# Mutating a nanobody against proline–tRNA ligase

The nanobody covered a patch of proline–tRNA ligase where an extended loop of alternating hydrophobic and acidic residues lay beside a short helix and the turn that followed it.

Target sequence: MAIEEVREYFNKWDMADKILEFDVSSATVELAAQAVGCEPKRIAKTLSFMVDGKAILIVVAGDAKIDNSKYKSQFSTKAKMLTPDEVIDLVGHAVGGVCPFGIKDGVNVYLDESLKRFKTVFPACGSSNSAIELTIDELEKYSNYSSWIDVCKGWE

Starting nanobody: EVQLVESGGGLVQAGGSLRLSCAASGFTDNLPGEGWYRQAPGKQRVVVASIRRNGSTDYPDSVKGRFTISRDNAKNTVYLQMNSLKPEDTAVYYCAKHTRIKGLLTPHWGQGTQVTVSS

Predicted starting complex, target first:
């Protein structure tokens, strides 16, 4: 399971014990919010796309949706999501547990401005029943992000 | 084995106040996700207040400044003070708390208490 890779990743900072695992699903924003006990917008969902033959991840707030015009301005191409098999092969996580932690080399991570509204957010941890609470500073540190971007709508 | 019992709901006029109580029994740990939710007819259950083990709290914008969550650990009771109530606050209010069994967290909800705010 990819959660074991995420635990190993977080052990570098003694953070693996902060991973929350549930006996209920947290595979969608709504399910994660119920499992964690937070507003859906504080769930940090990780979206995966193909850009110039390479996988990228964009971490966005739970209430944010990709804005096609902003995305095209940022990446010079239309949004094309990875298929479930591509997520496994290129990122190393399965759908429902995608996160920027413990991922394969060569995957660029971007953080969307929609996340900056919150003191803490809850990204997934590599399984359909896990999450971790991180400050924005911790998310920056642990995601090894390339840059902040503004490619979403529905959150203002 | 575990039990959550909400009380303090009722009928109140707009602008009024209510204090809800949630008595917990059978829980052995203070775990994340403790808080209050509400569910209006035909709507999803949504969080309206949460409190962490360290005492920090979170509220959605719709209730921030009007609702206050607090905890009395000696009584195993969580409270929700609701001020300046509006008709849109009408809902069944549930408290929630986790158990942990073999490292896995399970959310639990009480039976709910009705709050009705008349205009």
């Amino acid at each position: 399971m990819a959660i074991e890779e995420v635990r190993e990743y977080f052990n570098k900072w003694d953070m693996a014990d902060k991973i929350l695992e549930f006996d209920v699903s947290s595979a969608t924003v709504e399910l994660a919010a119920q499992a964690v006990g937070c507003e859906p917008k504080r769930i940090a969902k990780t979206l995966s796309f193909m850009v110039d033959g390479k996988a990228i991840l964009i971490v966005v707030a739970g209430d944010a949706k990709i804005d096609n015009s902003k995305y095209k301005s940022q990446f010079s191409t239309k949004a094309k999501m990875l298929t479930p098999d591509e997520v496994i092969d290129l990122v190393g996580h399965a759908v429902g547990g995608v996160c920027p932690f413990g991922i394969k080399d060569g995957v660029n991570v971007y953080l969307d401005e929609s996340l900056k509204r919150f003191k803490t957010v809850f990204p997934a941890c590599g399984s359909s029943n896990s999450a971790i609470e991180l400050t924005i500073d911790e998310l920056e540190k642990y995601s090894n992000y390339s840059s902040w971007i503004d490619v979403c709508k529905g959150w203002e | 084995e575990v039990q959550l019992v909400e009380s303090g709901g009722g009928l109140v006029q707009a602008g009024g106040s209510l204090r809800l109580s949630c008595a917990a029994s059978g829980f052995t740990d203070n775990l994340p996700g403790e808080g209050w939710y509400r569910q209006a007819p035909g709507k999803q259950r949504v969080v309206v207040a949460s409190i962490r083990r360290n005492g920090s709290t979170d509220y959605p914008d719709s209730v921030k400044g009007r609702f206050t969550i607090s905890r009395d650990n000696a009584k195993n009771t969580v409270y929700l003070q609701m001020n300046s109530l509006k008709p849109e606050d009408t809902a069944v209010y549930y408290c929630a708390k986790h158990t942990r069994i073999k490292g896995l967290l399970t959310p639990h909800w009480g039976q709910g208490t009705q709050v009705t705010v008349s205009s």

All structures were computed, and each effect on binding was judged from a prediction model's assessment of the interface rather than measured. Residues were numbered sequentially along each chain, not by an antibody scheme.

## 1. G103T

Binder G103, in CDR3, only grazed target E21. Threonine left predicted binding essentially unchanged, and the starting design remained the running best. The new hydrogen bond to E21 apparently added little.

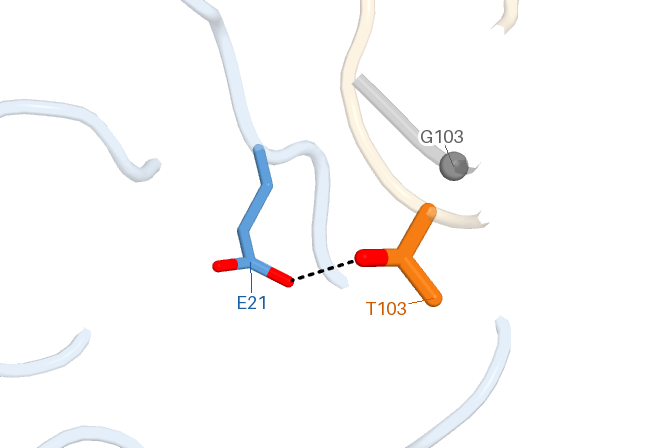
G103T beside target E21, with the old residue gray, the new one orange and target residues blue. In every panel, a dashed line is a polar contact in that particular model; a bond that most other predictions lack is treated as absent in the text.

## 2. R100L+G103T

The same threonine was paired with leucine at CDR3 residue R100, which had no stable target contact. This mutant was expected to be a weaker binder and could not be placed reliably. Since G103T alone was neutral, R100L was the likelier cause in this background.

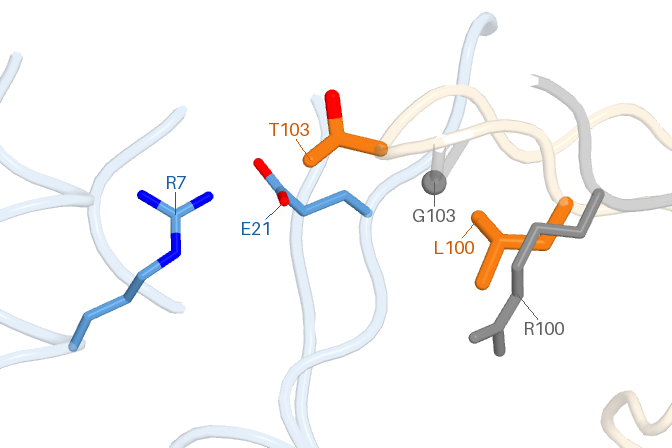
R100L+G103T overlaid on the earlier pose, with target R7 and E21.

## 3. D29E+R52W+G103T

In CDR2, R52 formed a salt bridge with target E133 and a hydrogen bond with T120, but lay near the target's positive R42. Binder D29 had no steady partner, and G103 grazed target E21. The mutations were predicted to destabilize the complex. No dependable pose emerged to show why.

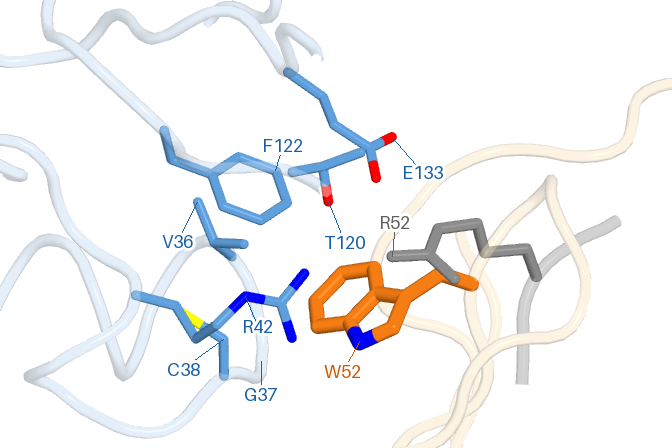
R52W with target V36, G37, C38, R42, T120, F122 and E133.

## 4. D58P+L105D+T106I

Binder D58 paired with target R42, and T106 hydrogen-bonded to target D23. Binder L105 rested on target L20 and F22 while its backbone bonded to E21 and D23. A much weaker binder was expected, and its placement was uncertain. Losing a salt bridge and putting aspartate against hydrophobic side chains in an acidic loop were both plausible costs.

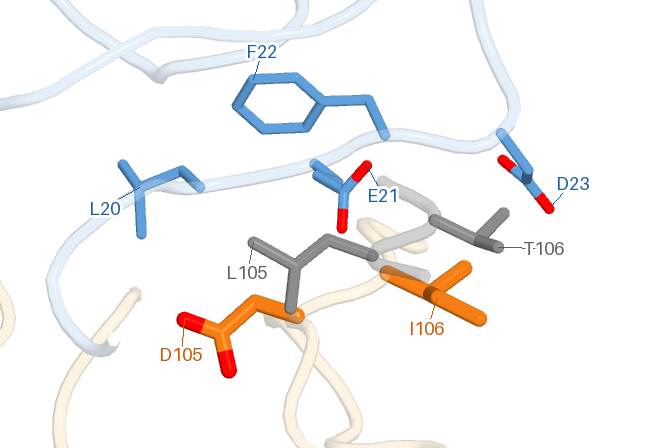
L105D+T106I overlaid on the earlier pose, along target L20 to D23.

## 5. P32W+R52W+R100L

CDR1 residue P32 lay against target L20, binder R52 bridged to target E133, and binder R100 had no steady partner. This combination was predicted to stabilize the complex greatly and became the running best.

W32 covered target L20 and F122 and hydrogen-bonded to the V36 backbone. W52 settled on target G37, giving up the arginine's polar contacts but ending its repulsion with target R42, while L100 reached target L20. Binder S50 and H98 gained bonds to the backbone of target G37 and Q34, respectively, although binder V47, L104 and L105 lost some packing. Because R52W and R100L had each appeared in weaker mutants, a shared hydrophobic surface built around W32 seemed likely, but no mutation was isolated.

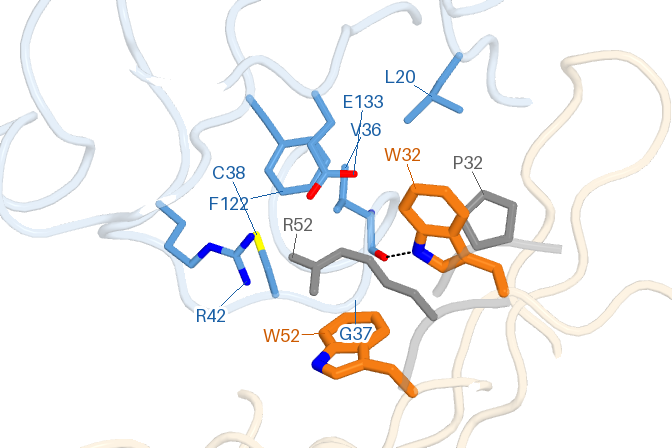
P32W+R52W with target L20, V36, G37, C38, R42, F122 and E133.

## 6. W32V+Y59N+L104D

These mutations replaced W32, which touched target L20, F122 and V36; Y59, which skimmed target E39; and L104, which lay on target F22. The prediction was a far weaker binder, with no trustworthy pose. Valine lacks the reach and hydrogen-bond donor of tryptophan, and the acidic loop may have repelled the aspartate.

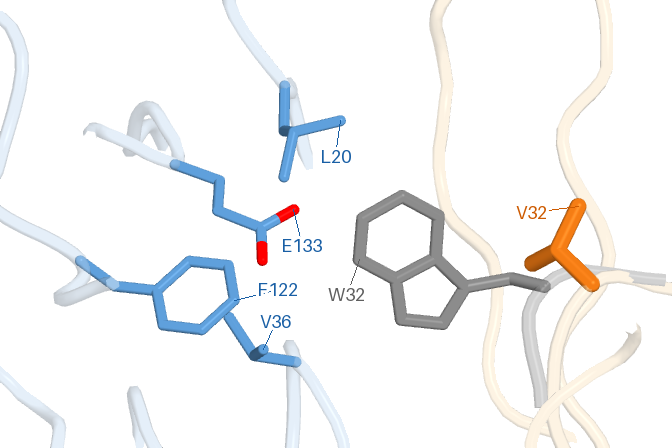
W32V overlaid on the earlier pose, with target L20, V36, F122 and E133.

## 7. L100F

Binder L100 leaned on target L20. Phenylalanine here was predicted to destabilize the complex severely. The mutant could not be positioned reliably, but the result suggested that a rigid aromatic ring did not fit where leucine had.

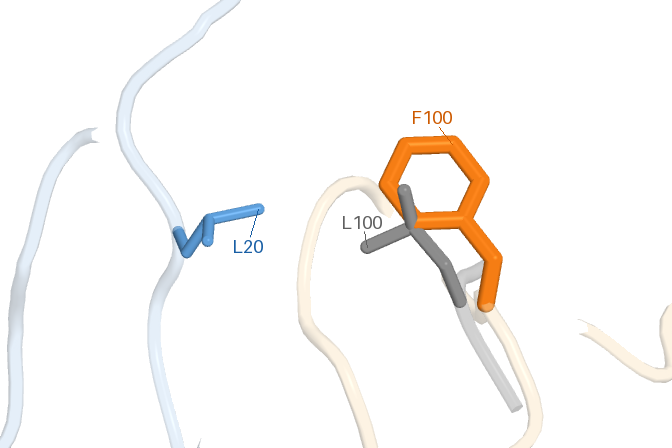
L100F overlaid on the earlier pose, beside target L20.

## 8. S50E+G103D

Binder S50 hydrogen-bonded to the backbone of target G37, and G103 shared a backbone bond with target E21. The mutant was expected to be a much weaker binder, and its contacts were unresolved. Glutamate may have been too long for the serine's space, and both mutations brought negative charge toward an acidic surface.

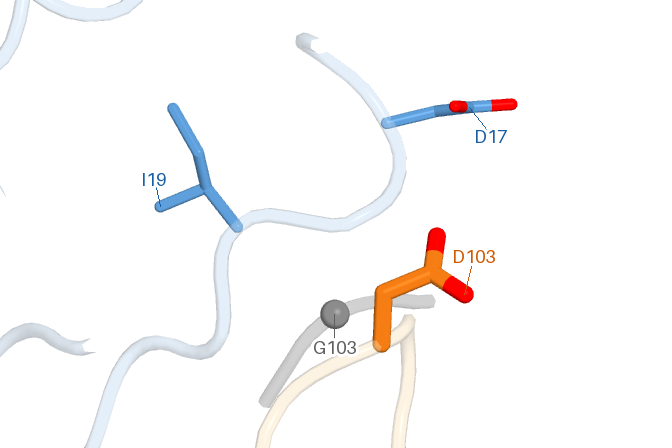
G103D overlaid on the earlier pose, near target D17 and I19.

## 9. L104R

Binder L104 sat against target F22. With arginine there, a weaker binder was expected. R104 formed a salt bridge with target D23, to which binder T106 also gained a hydrogen bond. These polar contacts apparently did not repay the loss of hydrophobic packing on F22.

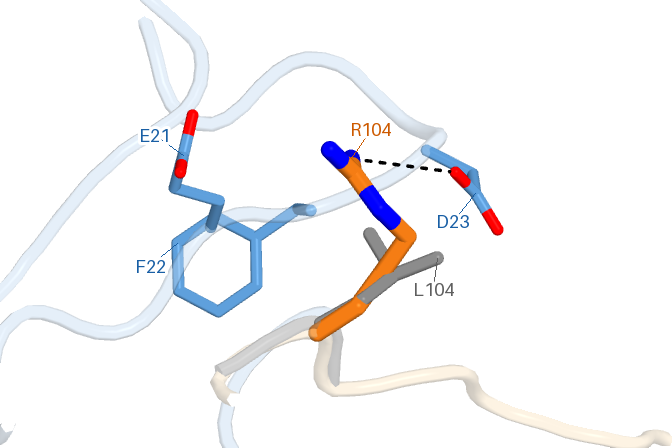
L104R with target E21, F22 and D23.

## 10. G33A

Binder G33, next to W32 in CDR1, made no lasting contact with the target. Alanine was predicted to stabilize the complex and was carried forward in the running best. It made no steady contact either, so contacts did not explain the gain. Its less flexible backbone may have helped hold W32 in place.

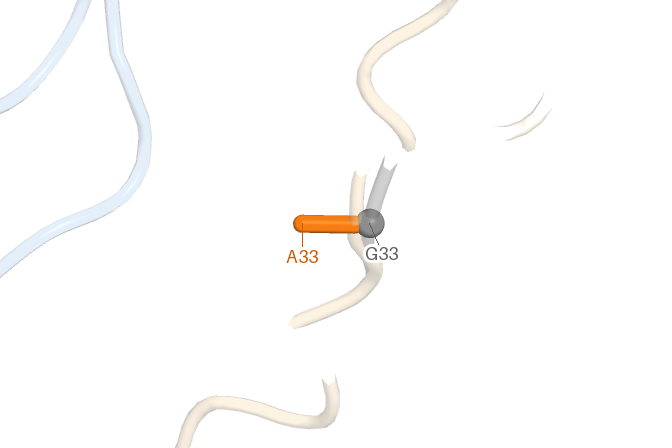
G33A, with no target residue close enough to draw.

## 11. H98K

In CDR3, H98 hydrogen-bonded to the backbone of target Q34, A35 and G37 and nestled against V36 and G37. Lysine was predicted to destabilize the complex. It kept the bonds to Q34 and A35 but lost the packing and the G37 bond, while binder D61 gained a salt bridge with target K41. The compact ring probably fitted this helix end better than a flexible chain.

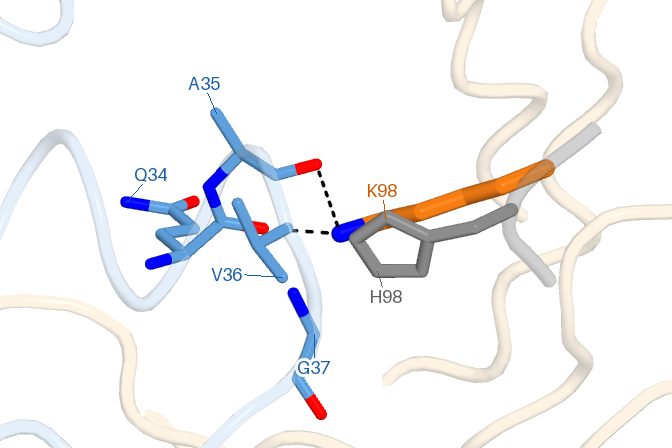
H98K with target Q34, A35, V36 and G37.

## 12. Y59W+L104N+T106Q

Binder Y59 and T106 only brushed target E39 and D23, respectively, whereas L104 contacted target F22. The mutant was expected to be a weaker binder. W59 and Q106 stayed peripheral, and N104 merely grazed target E21, again pointing to lost F22 packing as a likely cost.

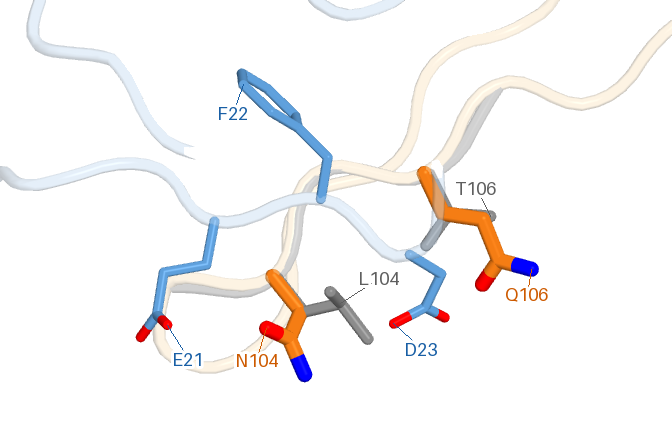
L104N+T106Q with target E21, F22 and D23.

## 13. G103T+P107T

Binder G103 shared a backbone bond with target E21, and P107 lightly touched target D23 and Q34. The pair was expected to give a stronger binder and became the running best.

T103 kept the backbone bond and added packing against target D17, while T107 skimmed target Q34 and A35. Framework Y37 gained contact with target Q34, although binder H98 lost its bonds to target Q34 and G37 and its V36 packing. G103T had been neutral in the starting design, so the gain could have reflected its altered surroundings, P107T or both.

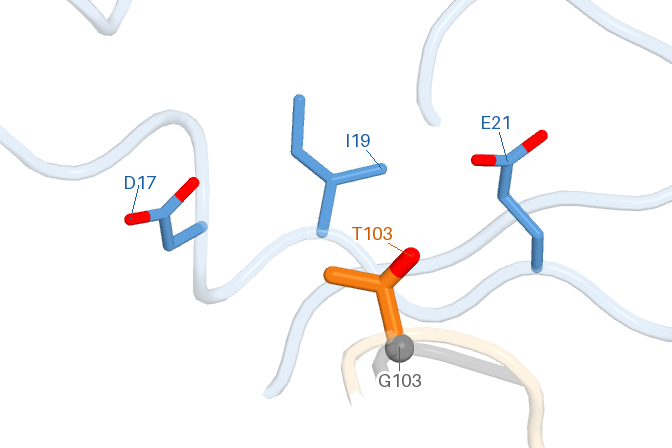
G103T with target D17, I19 and E21.

## 14. W32Y+H98K+L104R

Binder W32 engaged target L20, F122 and V36; H98 engaged target A35 and G37; and L104 covered target F22. Replacing them was predicted to destabilize the complex strongly. Y32 retained only L20, R104 left F22, and K98 contacted target Q34, A35 and V36. New contacts from binder V47, P60 and D61 did not compensate. H98K and L104R had each been unfavorable alone, and the smaller ring at 32 probably added to the loss.

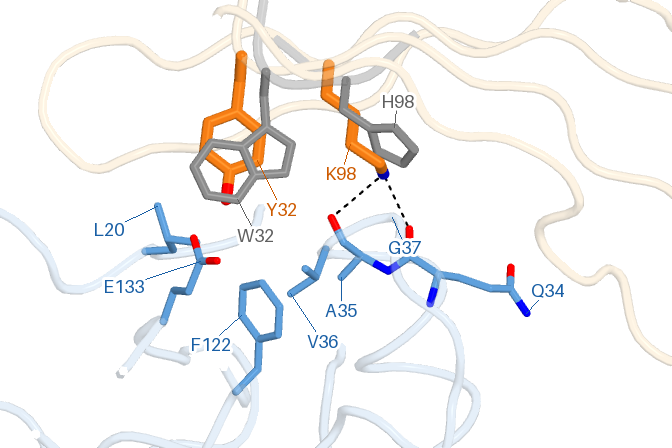
W32Y+H98K with target L20, Q34 to G37, F122 and E133.

## 15. H98V+T103V+L104V

Valine replaced H98 at target A35 and G37, T103 at target D17 and E21, and L104 at target F22. A far weaker binder was expected, and no reliable pose was found. Valine cannot form side-chain hydrogen bonds and may have been too short at 98 and 104.

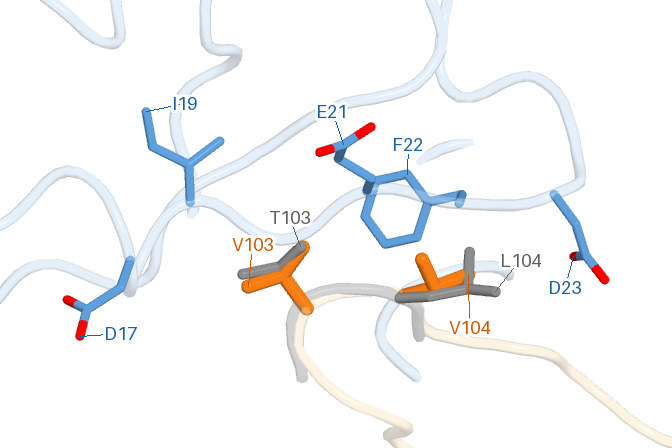
T103V+L104V overlaid on the earlier pose, with target D17, I19 and E21 to D23.

## 16. W32F+T103R+L105V

Binder W32 spanned target L20, F122 and V36, T103 touched target D17, and L105 lay against target F22 and V36. The mutations were predicted to destabilize the complex markedly.

F32 touched target L20 and V36 but lost F122 and the hydrogen bond, and V105 exchanged target V36 for L20. R103 formed a salt bridge with target D17 but approached the target's R7. Backbone bonds to target E21 survived, so poorer side-chain fit and charge repulsion were the likelier causes.

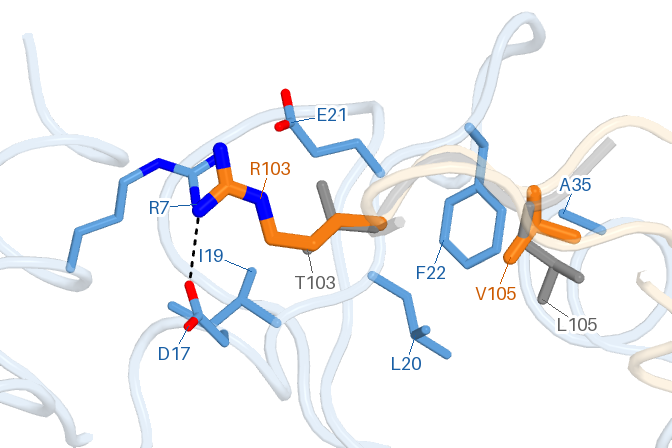
T103R+L105V with target R7, D17, I19 to F22 and A35.

## 17. D58S+Y59R+L100I

Binder D58 paired with target R42, Y59 brushed target E39, and L100 rested on target L20. This mutant was expected to be a weaker binder. S58 lost the salt bridge, R59 stayed marginal and I100 scarcely reached L20, although binder L105 gained contact there. Either loss could have accounted for the decline.

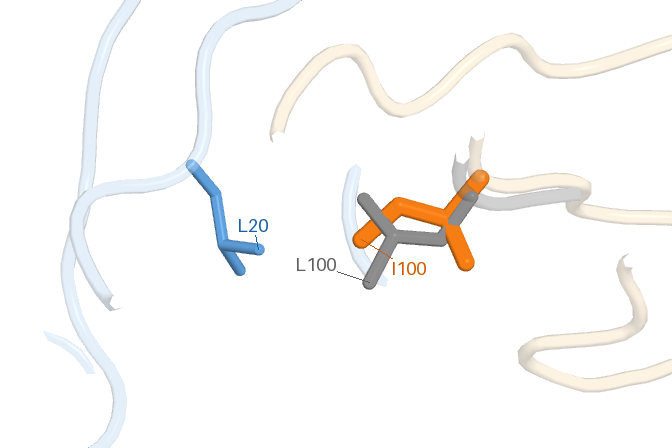
L100I beside target L20.

## Overall best and the target's preferences

The overall best was mutant 13, which carried P32W+G33A+R52W+R100L+G103T+P107T. It had a confidently modelled interface and was expected to be a much stronger binder than the starting nanobody.

Final sequence: EVQLVESGGGLVQAGGSLRLSCAASGFTDNLWAEGWYRQAPGKQRVVVASIWRNGSTDYPDSVKGRFTISRDNAKNTVYLQMNSLKPEDTAVYYCAKHTLIKTLLTTHWGQGTQVTVSS

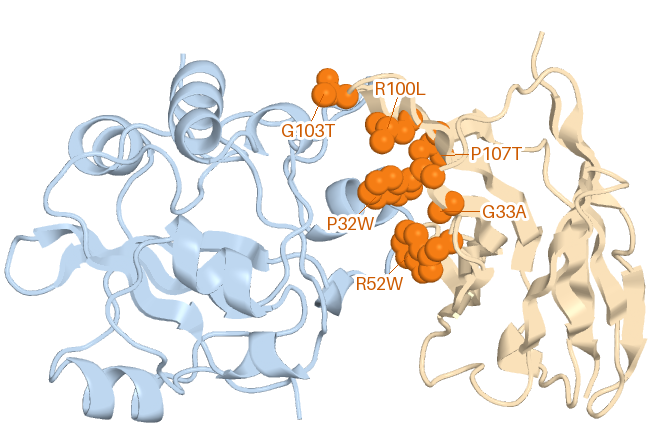
The final complex, with the target pale blue, the binder pale orange and mutated side chains as orange spheres.

The predictions favored hydrophobic cover of target L20, F22, V36 and F122, supplied by tryptophan at binder position 32 and leucines at 100, 104 and 105. Backbone bonds from binder 103 and 105 held CDR3 against target E21. Around the target's helix end, the favored binder residues were a small hydrogen-bonding S50, an aromatic W52 and a compact H98, with an acidic D58 facing target R42. Alanine at binder 33 helped without steady contact, and threonines at 103 and 107 helped as a pair.

The predictions disfavored phenylalanine at 100, lysine at 98 and trading the packing of L104 for a salt bridge. Combinations that shrank W32, replaced D58 or put acidic residues at 50 or 103 to 105 also fared poorly, although those mutations were never tested alone.